# Reshaping an antibody Fv against an archaeal HMA domain protein

The target is an archaeal protein containing an HMA (heavy-metal-associated) domain, and the sequence here may be only part of it.

Target sequence: MLAAWAWEPELWLWNDYQKIKKLKIHMEVKKMKKKITVEGMHCASCATNIERSLKKISGVESAKVSMMTRKAIIEADEKVTDEELKKAVARAGYKAISIE

The site combines a helix, where hydrophobic side chains lie among lysines, with a more polar region of loops and strands. The binder is an antibody Fv.

Starting design: VH: QVQLVQSGAEVRKPGASTKVSCKASGYTFTSSLYHWVRQAPGQGLEWMGIILDFPPFTTYAQKLQGRVTMTRDTSTSTVYMELSSLRSEDTAVYYCARTSVSEDEDDSYSDYWGQGTLVTVSS VL: QSVLTQPSSVSGTPGQRVTISCSGSSSNIENEVINWYQQLPGTAPKLLIYGNSRRLSGVPDRFSGSKSGTSASLAISGLQSEDEADYYCAALDVNNFIEVFGGGTKLTVL

This is the structural model for those sequences.
């Protein structure tokens, strides 16, 4: 009598906790930081154009580009891929040499 | 494909209670929660609280603690928000919203809103 | 109770880019998740941006969210007349499921 009832409530609560955990995981942001070396920057507006192109990627929280170092520093959701980053740099008219 | 249909407009006197319903239609196999948001005439949005689909865990805005109760009826796919000891400043449109995350990983985030329920508190 | 500060209004002309800022009275934006909502006149709000910078399905890519340290912003490029609405940022405490709205920004398209 008591054993059957106790098993059912515990299984129900475990499944409900898995749903809560799934909600929290998808609501949380797991950040990553990337450093992109960019070739072809020749003017001050180059950095702004690259920053705006990178920020258009869904999940890119920030992008800071320096013409002096020729690097872009990206903070983004970990789901953002290196291929998306390369494409965004290319859309701005430049070339990503490396991503680390 | 989820629709949220709320109960109709109400007029209440100060000191009374109101209970607004929010019925979900359409089946989902996802983790979800409901939240309630109100908007006084000409004002911004104010978060009131949440109720999880499973289990019926609730959290309320601190300002409303003690006056608000959120419940659900899983057999009718309906959630309720009850606000007691009404004051004239509780006059607002009350919205329910359902946030769901699907089993898929690729930002399968959904957010559905009810049409709103005007509650007017006047003497 | 929590204070998220937004400008009361912003305006722009079609084709332009506008930004709407969202800042906290403390540094808590750094540790919370920012959502952005659009409310068209006479309608319920709808979610545009969640998780600081992720667009909801069906939201055009001319809408982008960003977050840096103590502030967040919503950028709208290629402004269109249908973008005229109220915009709210919200800070979400994921651990406790608590959300706080900013005061809202009225966007006028001239």
């Amino acid at each position: 009598m008591l054993a059957a009832w106790a098993w059912e409530p515990e299984l129900w609560l475990w499944n409900d906790y898995q749903k809560i955990k799934k909600l929290k995981i998808h609501m949380e942001v797991k950040k990553m930081k990337k450093k992109i070396t960019v070739e072809g920057m020749h003017c001050a507006s180059c950095a702004t154009n690259i920053e705006r192109s990178l920020k258009k990627i869904s999940g890119v929280e920030s992008a800071k580009v320096s013409m002096m170092t020729r690097k872009a520093i990206i903070e983004a959701d970990e789901k953002v891929t290196d291929e998306e980053l390369k494409k965004a740099v290319a859309r701005a008219g430049y070339k990503a040499i490396s991503i680390e | 494909q989820v629709q949220l249909v709320q109960s109709g407009a109400e007029v209440r006197k100060p000191g009374a209670s109101t209970k607004v319903s929010c019925k979900a239609s359409g089946y989902t196999f996802t983790s979800s929660l409901y939240h309630w948001v109100r908007q006084a005439p000409g004002q911004g949005l104010e978060w009131m609280g949440i109720i999880l689909d499973f289990p019926p865990f609730t959290t309320y805005a601190q300002k409303l603690q003690g006056r608000v109760t959120m419940t659900r009826d899983t057999s009718t796919s309906t959630v309720y928000m009850e606000l007691s000891s009404l004051r004239s400043e509780d006059t607002a449109v009350y919205y329910c919203a359902r946030t769901s995350v699907s089993e898929d990983e690729d930002d399968s985030y959904s957010d559905y809103w009810g049409q709103g329920t005007l509650v007017t508190v006047s003497s | 109770q929590s204070v998220l500060t937004q400008p009361s209004s912003v305006s722009g002309t079609p084709g332009q880019r506008v930004t709407i800022s969202c800042s906290g009275s403390s540094s808590n934006i750094e540790n919370e998740v920012i959502n952005w909502y659009q409310q068209l006149p006479g309608t319920a709000p709808k979610l545009l941006i969640y998780g600081n910078s992720r667009r909801l399905s069906g939201v055009p890519d001319r809408f982008s969210g960003s977050k840096s340290g103590t502030s967040a912003s919503l950028a709208i490029s290629g402004l269109q007349s249908e973008d005229e609405a109220d915009y709210y940022c919200a800070a979400l405490d994921v651990n406790n499921f608590i959300e706080v709205f900013g005061g809202g920004t009225k966007l006028t398209v001239l």

Numbering is sequential along each chain. Initially, the heavy-chain CDRs and CDR-L3 cover the helix around target Ile20, Leu23 and Met27, while CDR-L2 meets target Gly59, Glu61 and Asp77. All structures and binding effects here come from computation, with nothing measured. Each step modifies the parent, meaning the best design so far.

## Step 1: Heavy-chain Ser31Asp, Leu33Phe and Leu52Val

Computed binding goes down with heavy-chain Ser31Asp, Leu33Phe and Leu52Val. In the parent's CDR-H1, Ser31 rests against target Lys19 and Leu23, and Leu33 against target Met27. Leu52 in CDR-H2 meets target Ile20. Resizing both leucines may spoil the hydrophobic fit, but the variant has no reliable placement to confirm it. The parent stays.

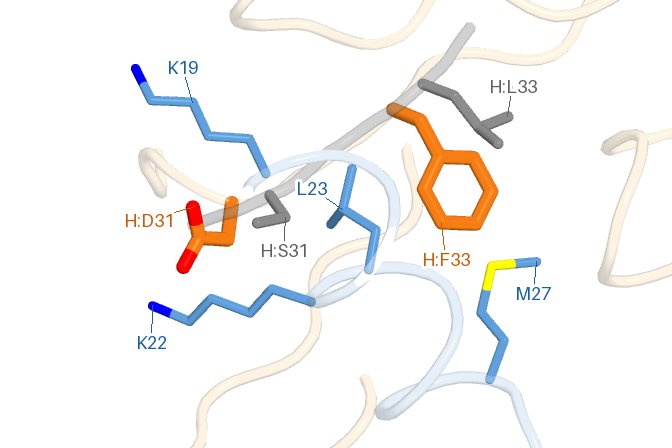
Heavy-chain Ser31Asp and Leu33Phe, with old side chains gray, new ones orange, and target Lys19, Lys22, Leu23 and Met27 blue. The close-ups each come from a single predicted structure, whose polar contacts are dashed; the text follows the consensus of the predictions, so the two can differ.

## Step 2: Heavy-chain Tyr109Leu

Heavy-chain Tyr109Leu, in CDR-H3, leaves predicted affinity about the same. The tyrosine grazes target His26 and Met27, whereas leucine settles against His26. One modest contact seems to replace another, and the substitution is not kept.

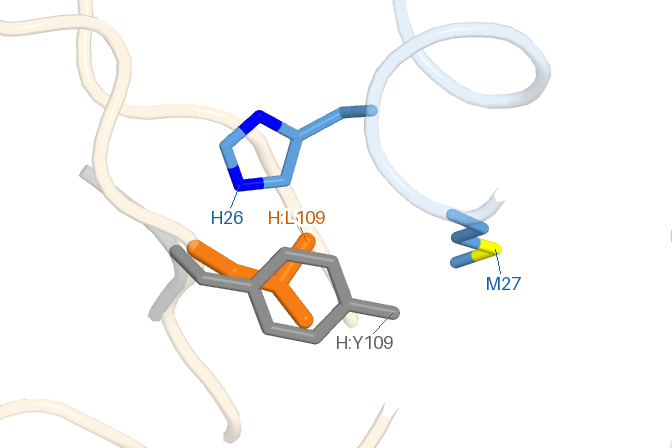
Heavy-chain Tyr109Leu beside target His26 and Met27.

## Step 3: Heavy-chain Pro55Gly, light-chain Val33Ala and Arg54Ser

Combining heavy-chain Pro55Gly with light-chain Val33Ala and Arg54Ser has a strongly negative predicted effect. Pro55 (CDR-H2) contacts target Trp12, Asp16 and Ile20, Val33 (CDR-L1) touches target Val29, and Arg54 (CDR-L2) forms a salt bridge with target Asp77. The new contacts are uncertain, but shrinking all three side chains probably sacrifices packing along with the charge pair. None is retained.

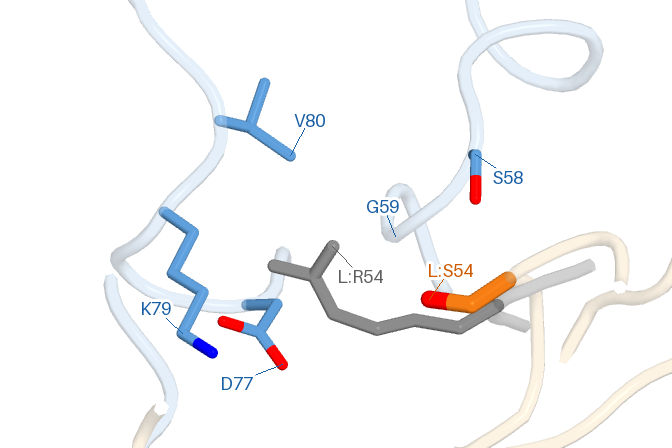
Light-chain Arg54Ser overlaid on the parent's pose, near target Ser58, Asp77 and Lys79.

## Step 4: Heavy-chain Leu52Phe, light-chain Glu30Trp and Arg55Glu

With heavy-chain Leu52Phe and light-chain Glu30Trp and Arg55Glu, the modelled interface deteriorates sharply. Glu30 (CDR-L1) has no consistent partner, but Arg55 (CDR-L2) hydrogen-bonds to the backbone of target Lys56. A glutamate side chain cannot replace that donor, and phenylalanine may crowd target Ile20. Both ideas are inferences, since no dependable complex emerges, and the parent stands.

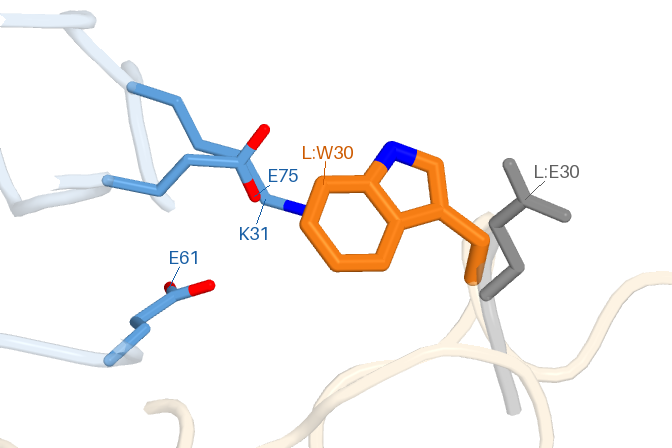
Light-chain Glu30Trp overlaid on the parent's pose, with target Lys31, Glu61 and Glu75.

## Step 5: Heavy-chain Ser31Glu and Val101Ile, light-chain Val33Gly

Heavy-chain Ser31Glu and Val101Ile, together with light-chain Val33Gly, decrease predicted affinity greatly. Val101 (CDR-H3) lies against target Leu23 and His26, where an extra carbon may fit poorly. Glycine removes the side chain facing target Val29, and glutamate adds charge near target Lys19. The binding mode is unresolved and the effects cannot be separated. All are dropped.

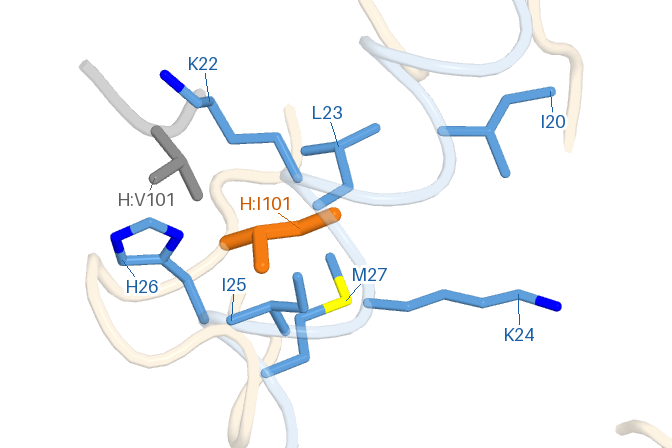
Heavy-chain Val101Ile overlaid on the parent's pose, near target Leu23, His26 and Met27.

## Step 6: Heavy-chain Pro55Ser and Val101Ile, light-chain Val94Asp

For heavy-chain Pro55Ser and Val101Ile plus light-chain Val94Asp, the predicted effect is negative. All three positions face the helix, with Val94 (CDR-L3) touching target Lys24, Met27 and Glu28. An aspartate there could be costly to bury and could repel Glu28, although the variant's geometry is too uncertain to tell. The parent is unchanged.

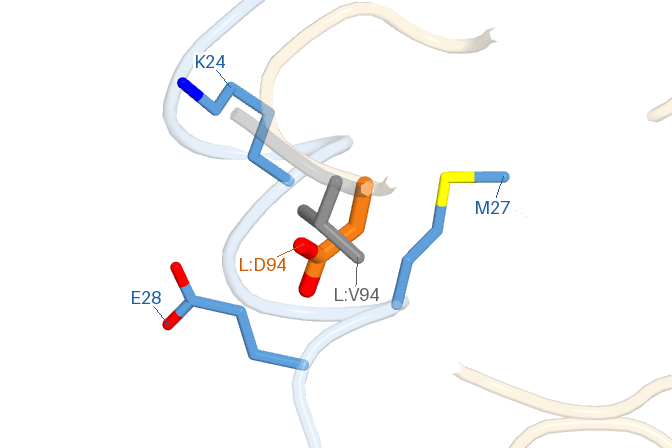
Light-chain Val94Asp with target Lys24, Met27 and Glu28.

## Step 7: Heavy-chain Leu52Gly, light-chain Asn52Arg and Arg55Leu

Heavy-chain Leu52Gly with light-chain Asn52Arg and Arg55Leu sends computed binding far down. In the parent, Asn52 (CDR-L2) hydrogen-bonds to target Glu61. Arginine offers a complementary charge but may be too long, while the other substitutions remove side chains serving target Ile20 and Lys56. No clear docking arrangement results, and the set is discarded.

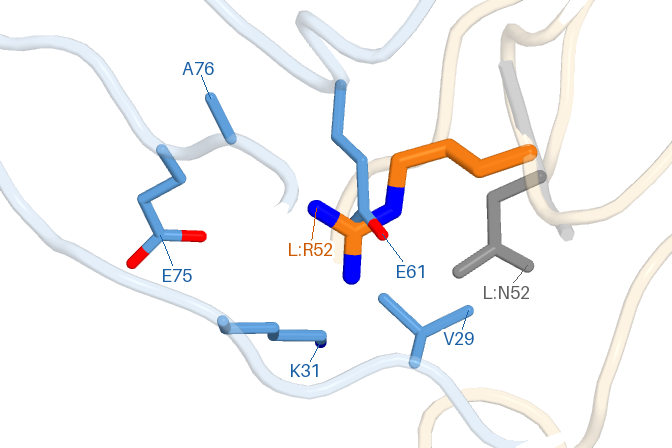
Light-chain Asn52Arg overlaid on the parent's pose, near target Lys31, Glu61 and Glu75.

## Step 8: Light-chain Arg54Ile

Light-chain Arg54Ile alone causes a large decrease in predicted affinity. The arginine pairs with target Asp77, though it also lies near the like charge of target Lys79. Isoleucine cannot make that salt bridge, and the Fv no longer finds a well-defined position. This isolated change suggests that the attraction outweighs the repulsion. Arginine stays.

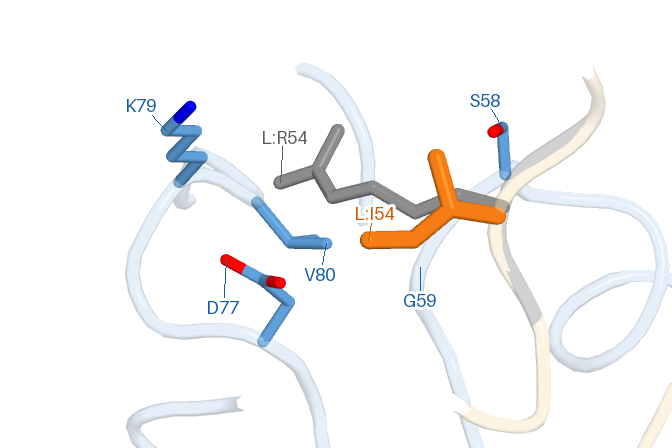
Light-chain Arg54Ile overlaid on the parent's pose, near target Gly59, Asp77 and Lys79.

## Step 9: Heavy-chain Ser32Arg and Leu52Gln, light-chain Val94Asp

After heavy-chain Ser32Arg and Leu52Gln and light-chain Val94Asp, the modelled interface deteriorates badly. Ser32 (CDR-H1) only brushes target Leu23, and arginine brings bulk and positive charge toward a lysine-rich helix. The other two put polar groups where aliphatic ones meet target Ile20 and Met27. Any of these could hurt, and the new contacts cannot be assigned. The parent remains.

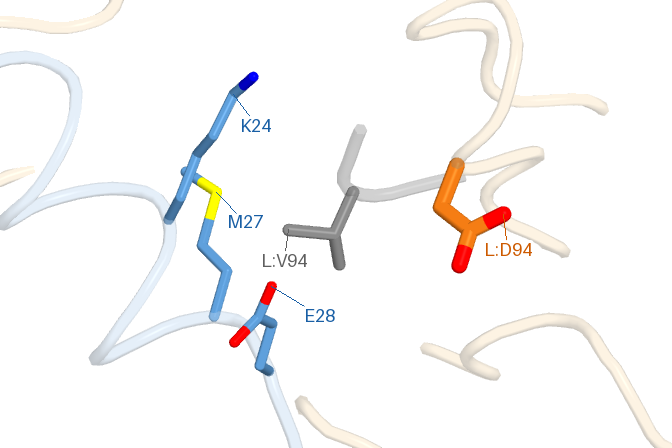
Light-chain Val94Asp overlaid on the parent's pose, beside target Lys24, Met27 and Glu28.

## Step 10: Heavy-chain Ser31Glu, Pro55Ser and Glu103Val

With heavy-chain Ser31Glu, Pro55Ser and Glu103Val, computed binding goes up. Val103 (CDR-H3) leans on target Lys22, which the glutamate hardly reaches. The other two positions lose contact: Glu31 only skims target Lys19, and Ser55 retains just target Asp16.

Elsewhere, heavy-chain Phe54 gains target Ile20 and Leu23, and light-chain Phe97 also reaches Leu23. Replacing proline may let CDR-H2 settle onto the hydrophobic face, though no substitution can be credited alone. Ser31Glu and Pro55Ser both appear in earlier rejected sets, so their company matters. This variant becomes the parent.

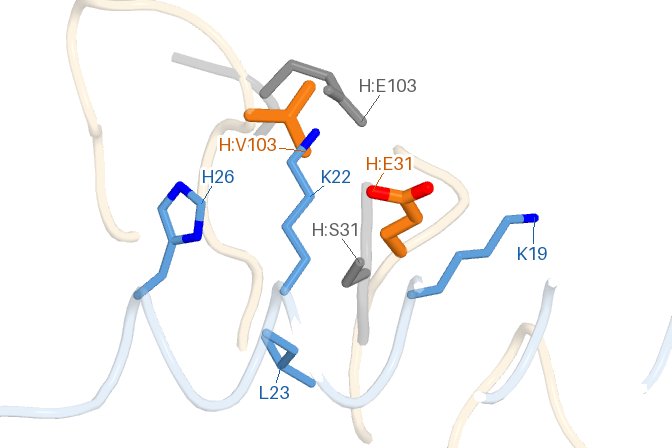
Heavy-chain Ser31Glu and Glu103Val with target Lys19, Lys22, Leu23 and His26.

## Step 11: Heavy-chain Phe54Tyr and Asp107Asn, light-chain Gly51Thr

Heavy-chain Phe54Tyr and Asp107Asn plus light-chain Gly51Thr have a large negative predicted effect. Phe54 (CDR-H2) nestles among target Lys19, Ile20 and Leu23, where a hydroxyl may be hard to bury. Asp107 (CDR-H3) has a salt bridge to target Lys79 that neutral asparagine cannot keep. Gly51 (CDR-L2) lightly touches target Val29 and Glu61. Without a trustworthy structure the cause stays open, and nothing carries forward.

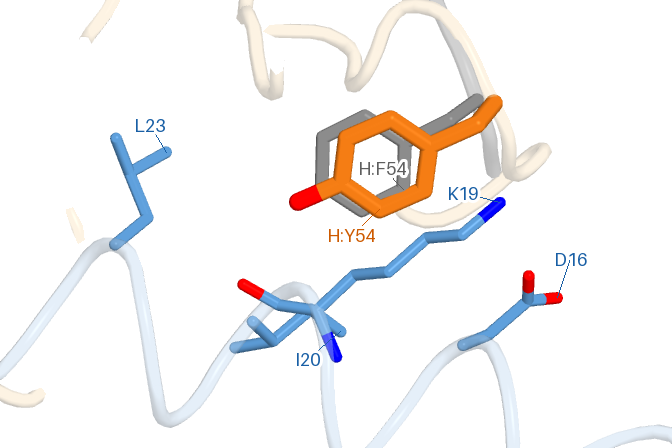
Heavy-chain Phe54Tyr with target Asp16, Lys19, Ile20 and Leu23.

## Step 12: Heavy-chain Val101Phe and Asp107Tyr, light-chain Arg55Tyr

On introducing heavy-chain Val101Phe and Asp107Tyr with light-chain Arg55Tyr, predicted affinity decreases steeply. Aromatic rings replace a compact contact with target Leu23 and His26, the salt bridge to target Lys79, and the arginine bonded to target Lys56. Crowding and lost polar pairing are plausible, though the rings cannot be located reliably. The parent is kept.

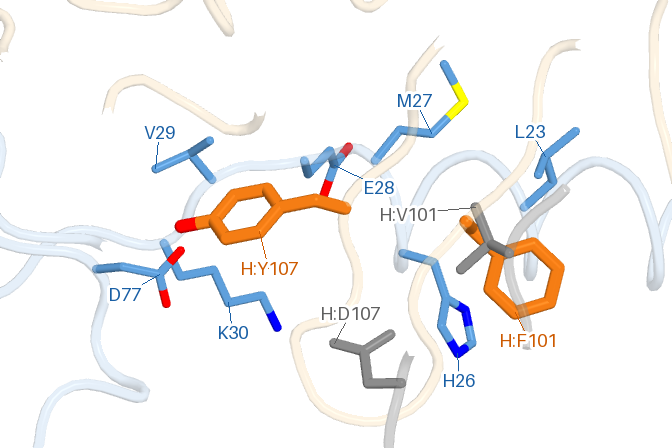
Heavy-chain Val101Phe and Asp107Tyr overlaid on the parent's pose, near target Leu23, His26 and Lys30.

## Step 13: Heavy-chain Ser55Asn and Pro56Ser, light-chain Phe97Asn

Heavy-chain Ser55Asn and Pro56Ser with light-chain Phe97Asn bring computed binding down sharply. In CDR-H2, Ser55 contacts target Asp16 and Pro56 just grazes it. Phe97 (CDR-L3) spans target Ile20, Leu23, Lys24 and Met27, a surface that small, polar asparagine is unlikely to cover. That loss is a likely cause, but it is not isolated and the variant's placement is unclear. The set is rejected.

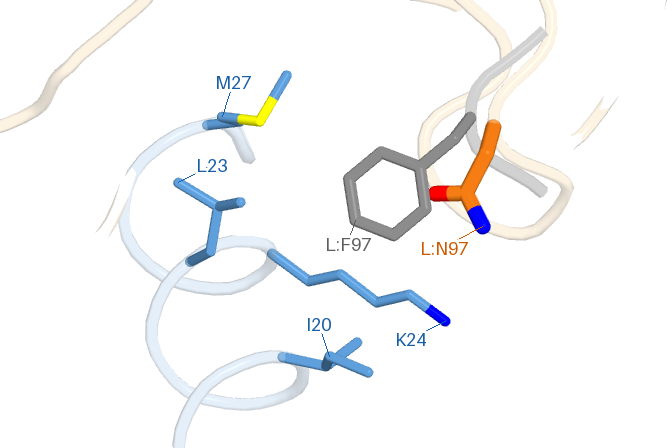
Light-chain Phe97Asn overlaid on the parent's pose, with target Ile20, Leu23, Lys24 and Met27.

## Step 14: Heavy-chain Ser55Thr, light-chain Val33Ile and Val94Ile

With heavy-chain Ser55Thr and light-chain Val33Ile and Val94Ile, the modelled interface improves. Thr55 adds a hydrogen bond to target Asp16 and contact with target Ile20, so its hydroxyl and methyl seem suited to this polar-to-hydrophobic boundary. Ile33 still meets target Val29. Ile94 keeps target Lys24 and Met27 but gives up Glu28, and heavy-chain Val103 leaves target Lys22. Each substitution adds just one carbon, and all three enter the new parent together.

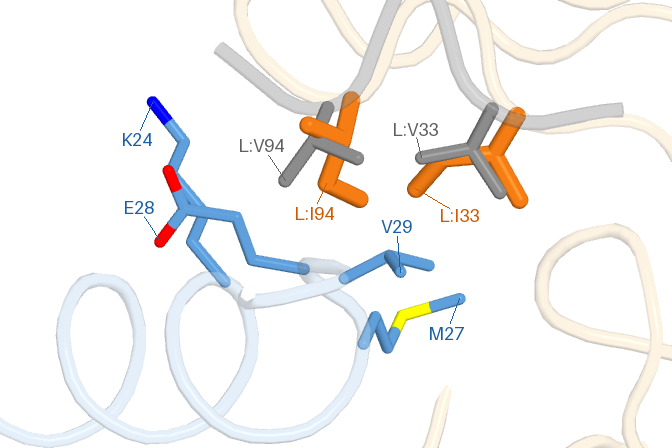
Light-chain Val94Ile and Val33Ile with target Lys24, Met27, Glu28 and Val29.

## Step 15: Light-chain Gly51Lys

Light-chain Gly51Lys increases predicted affinity greatly. Where glycine scarcely reaches target Val29 and Glu61, lysine lies along target Met27 and Val29 and hydrogen-bonds to the backbone of target His26. Heavy-chain Asp107 also gains a hydrogen bond to His26. Lysine probably fills a gap with its aliphatic stem while delivering its amine to the end of the helix. The substitution is kept.

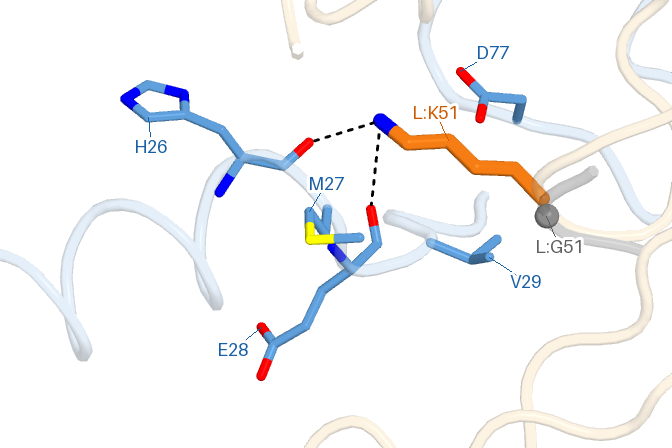
Light-chain Gly51Lys with target His26, Met27, Val29 and Asp77.

## What the predictions favor

The best design comes from step 15, with computed binding far above the start. It carries heavy-chain Ser31Glu, Pro55Thr and Glu103Val, and light-chain Val33Ile, Gly51Lys and Val94Ile.

Final design: VH: QVQLVQSGAEVRKPGASTKVSCKASGYTFTESLYHWVRQAPGQGLEWMGIILDFTPFTTYAQKLQGRVTMTRDTSTSTVYMELSSLRSEDTAVYYCARTSVSVDEDDSYSDYWGQGTLVTVSS VL: QSVLTQPSSVSGTPGQRVTISCSGSSSNIENEIINWYQQLPGTAPKLLIYKNSRRLSGVPDRFSGSKSGTSASLAISGLQSEDEADYYCAALDINNFIEVFGGGTKLTVL

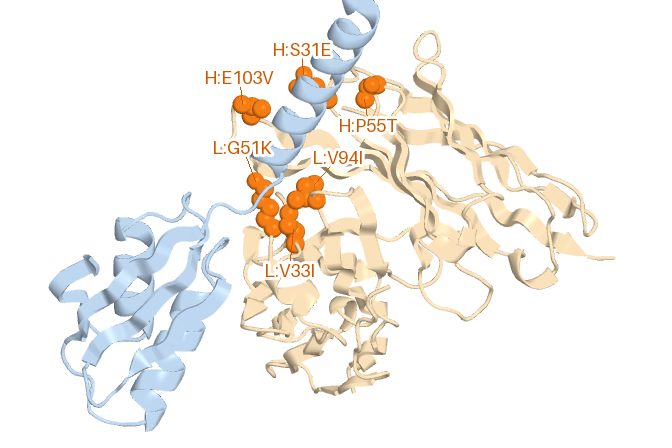
The final complex, with the target pale blue, the binder pale orange and side chains that differ from the start as orange spheres.

The clearest preferences, each backed by a single substitution, lie in CDR-L2. The predictions favor lysine at light-chain 51, reaching the backbone of target His26, and arginine at light-chain 54, paired with target Asp77. Alongside them, light-chain Asn52, Ser53 and Arg55 supply hydrogen bonds to target Glu61, Gly59 and Lys56, respectively.

Along the helix, the evidence comes mostly from combined substitutions and is less certain. It favors phenylalanine at heavy-chain 54 and light-chain 97 over target Leu23, supported by medium aliphatic side chains at heavy-chain 33, 52, 101 and 103 and light-chain 33 and 94. Polar groups appear to fit where they have partners: heavy-chain Thr55 with target Asp16, and heavy-chain Asp107 with target His26 and Lys30 in the final model.

The predictions argue against removing the CDR-L2 arginines, putting polar groups into the hydrophobic contacts, or exchanging the fitted aliphatic side chains for glycine or bulky rings.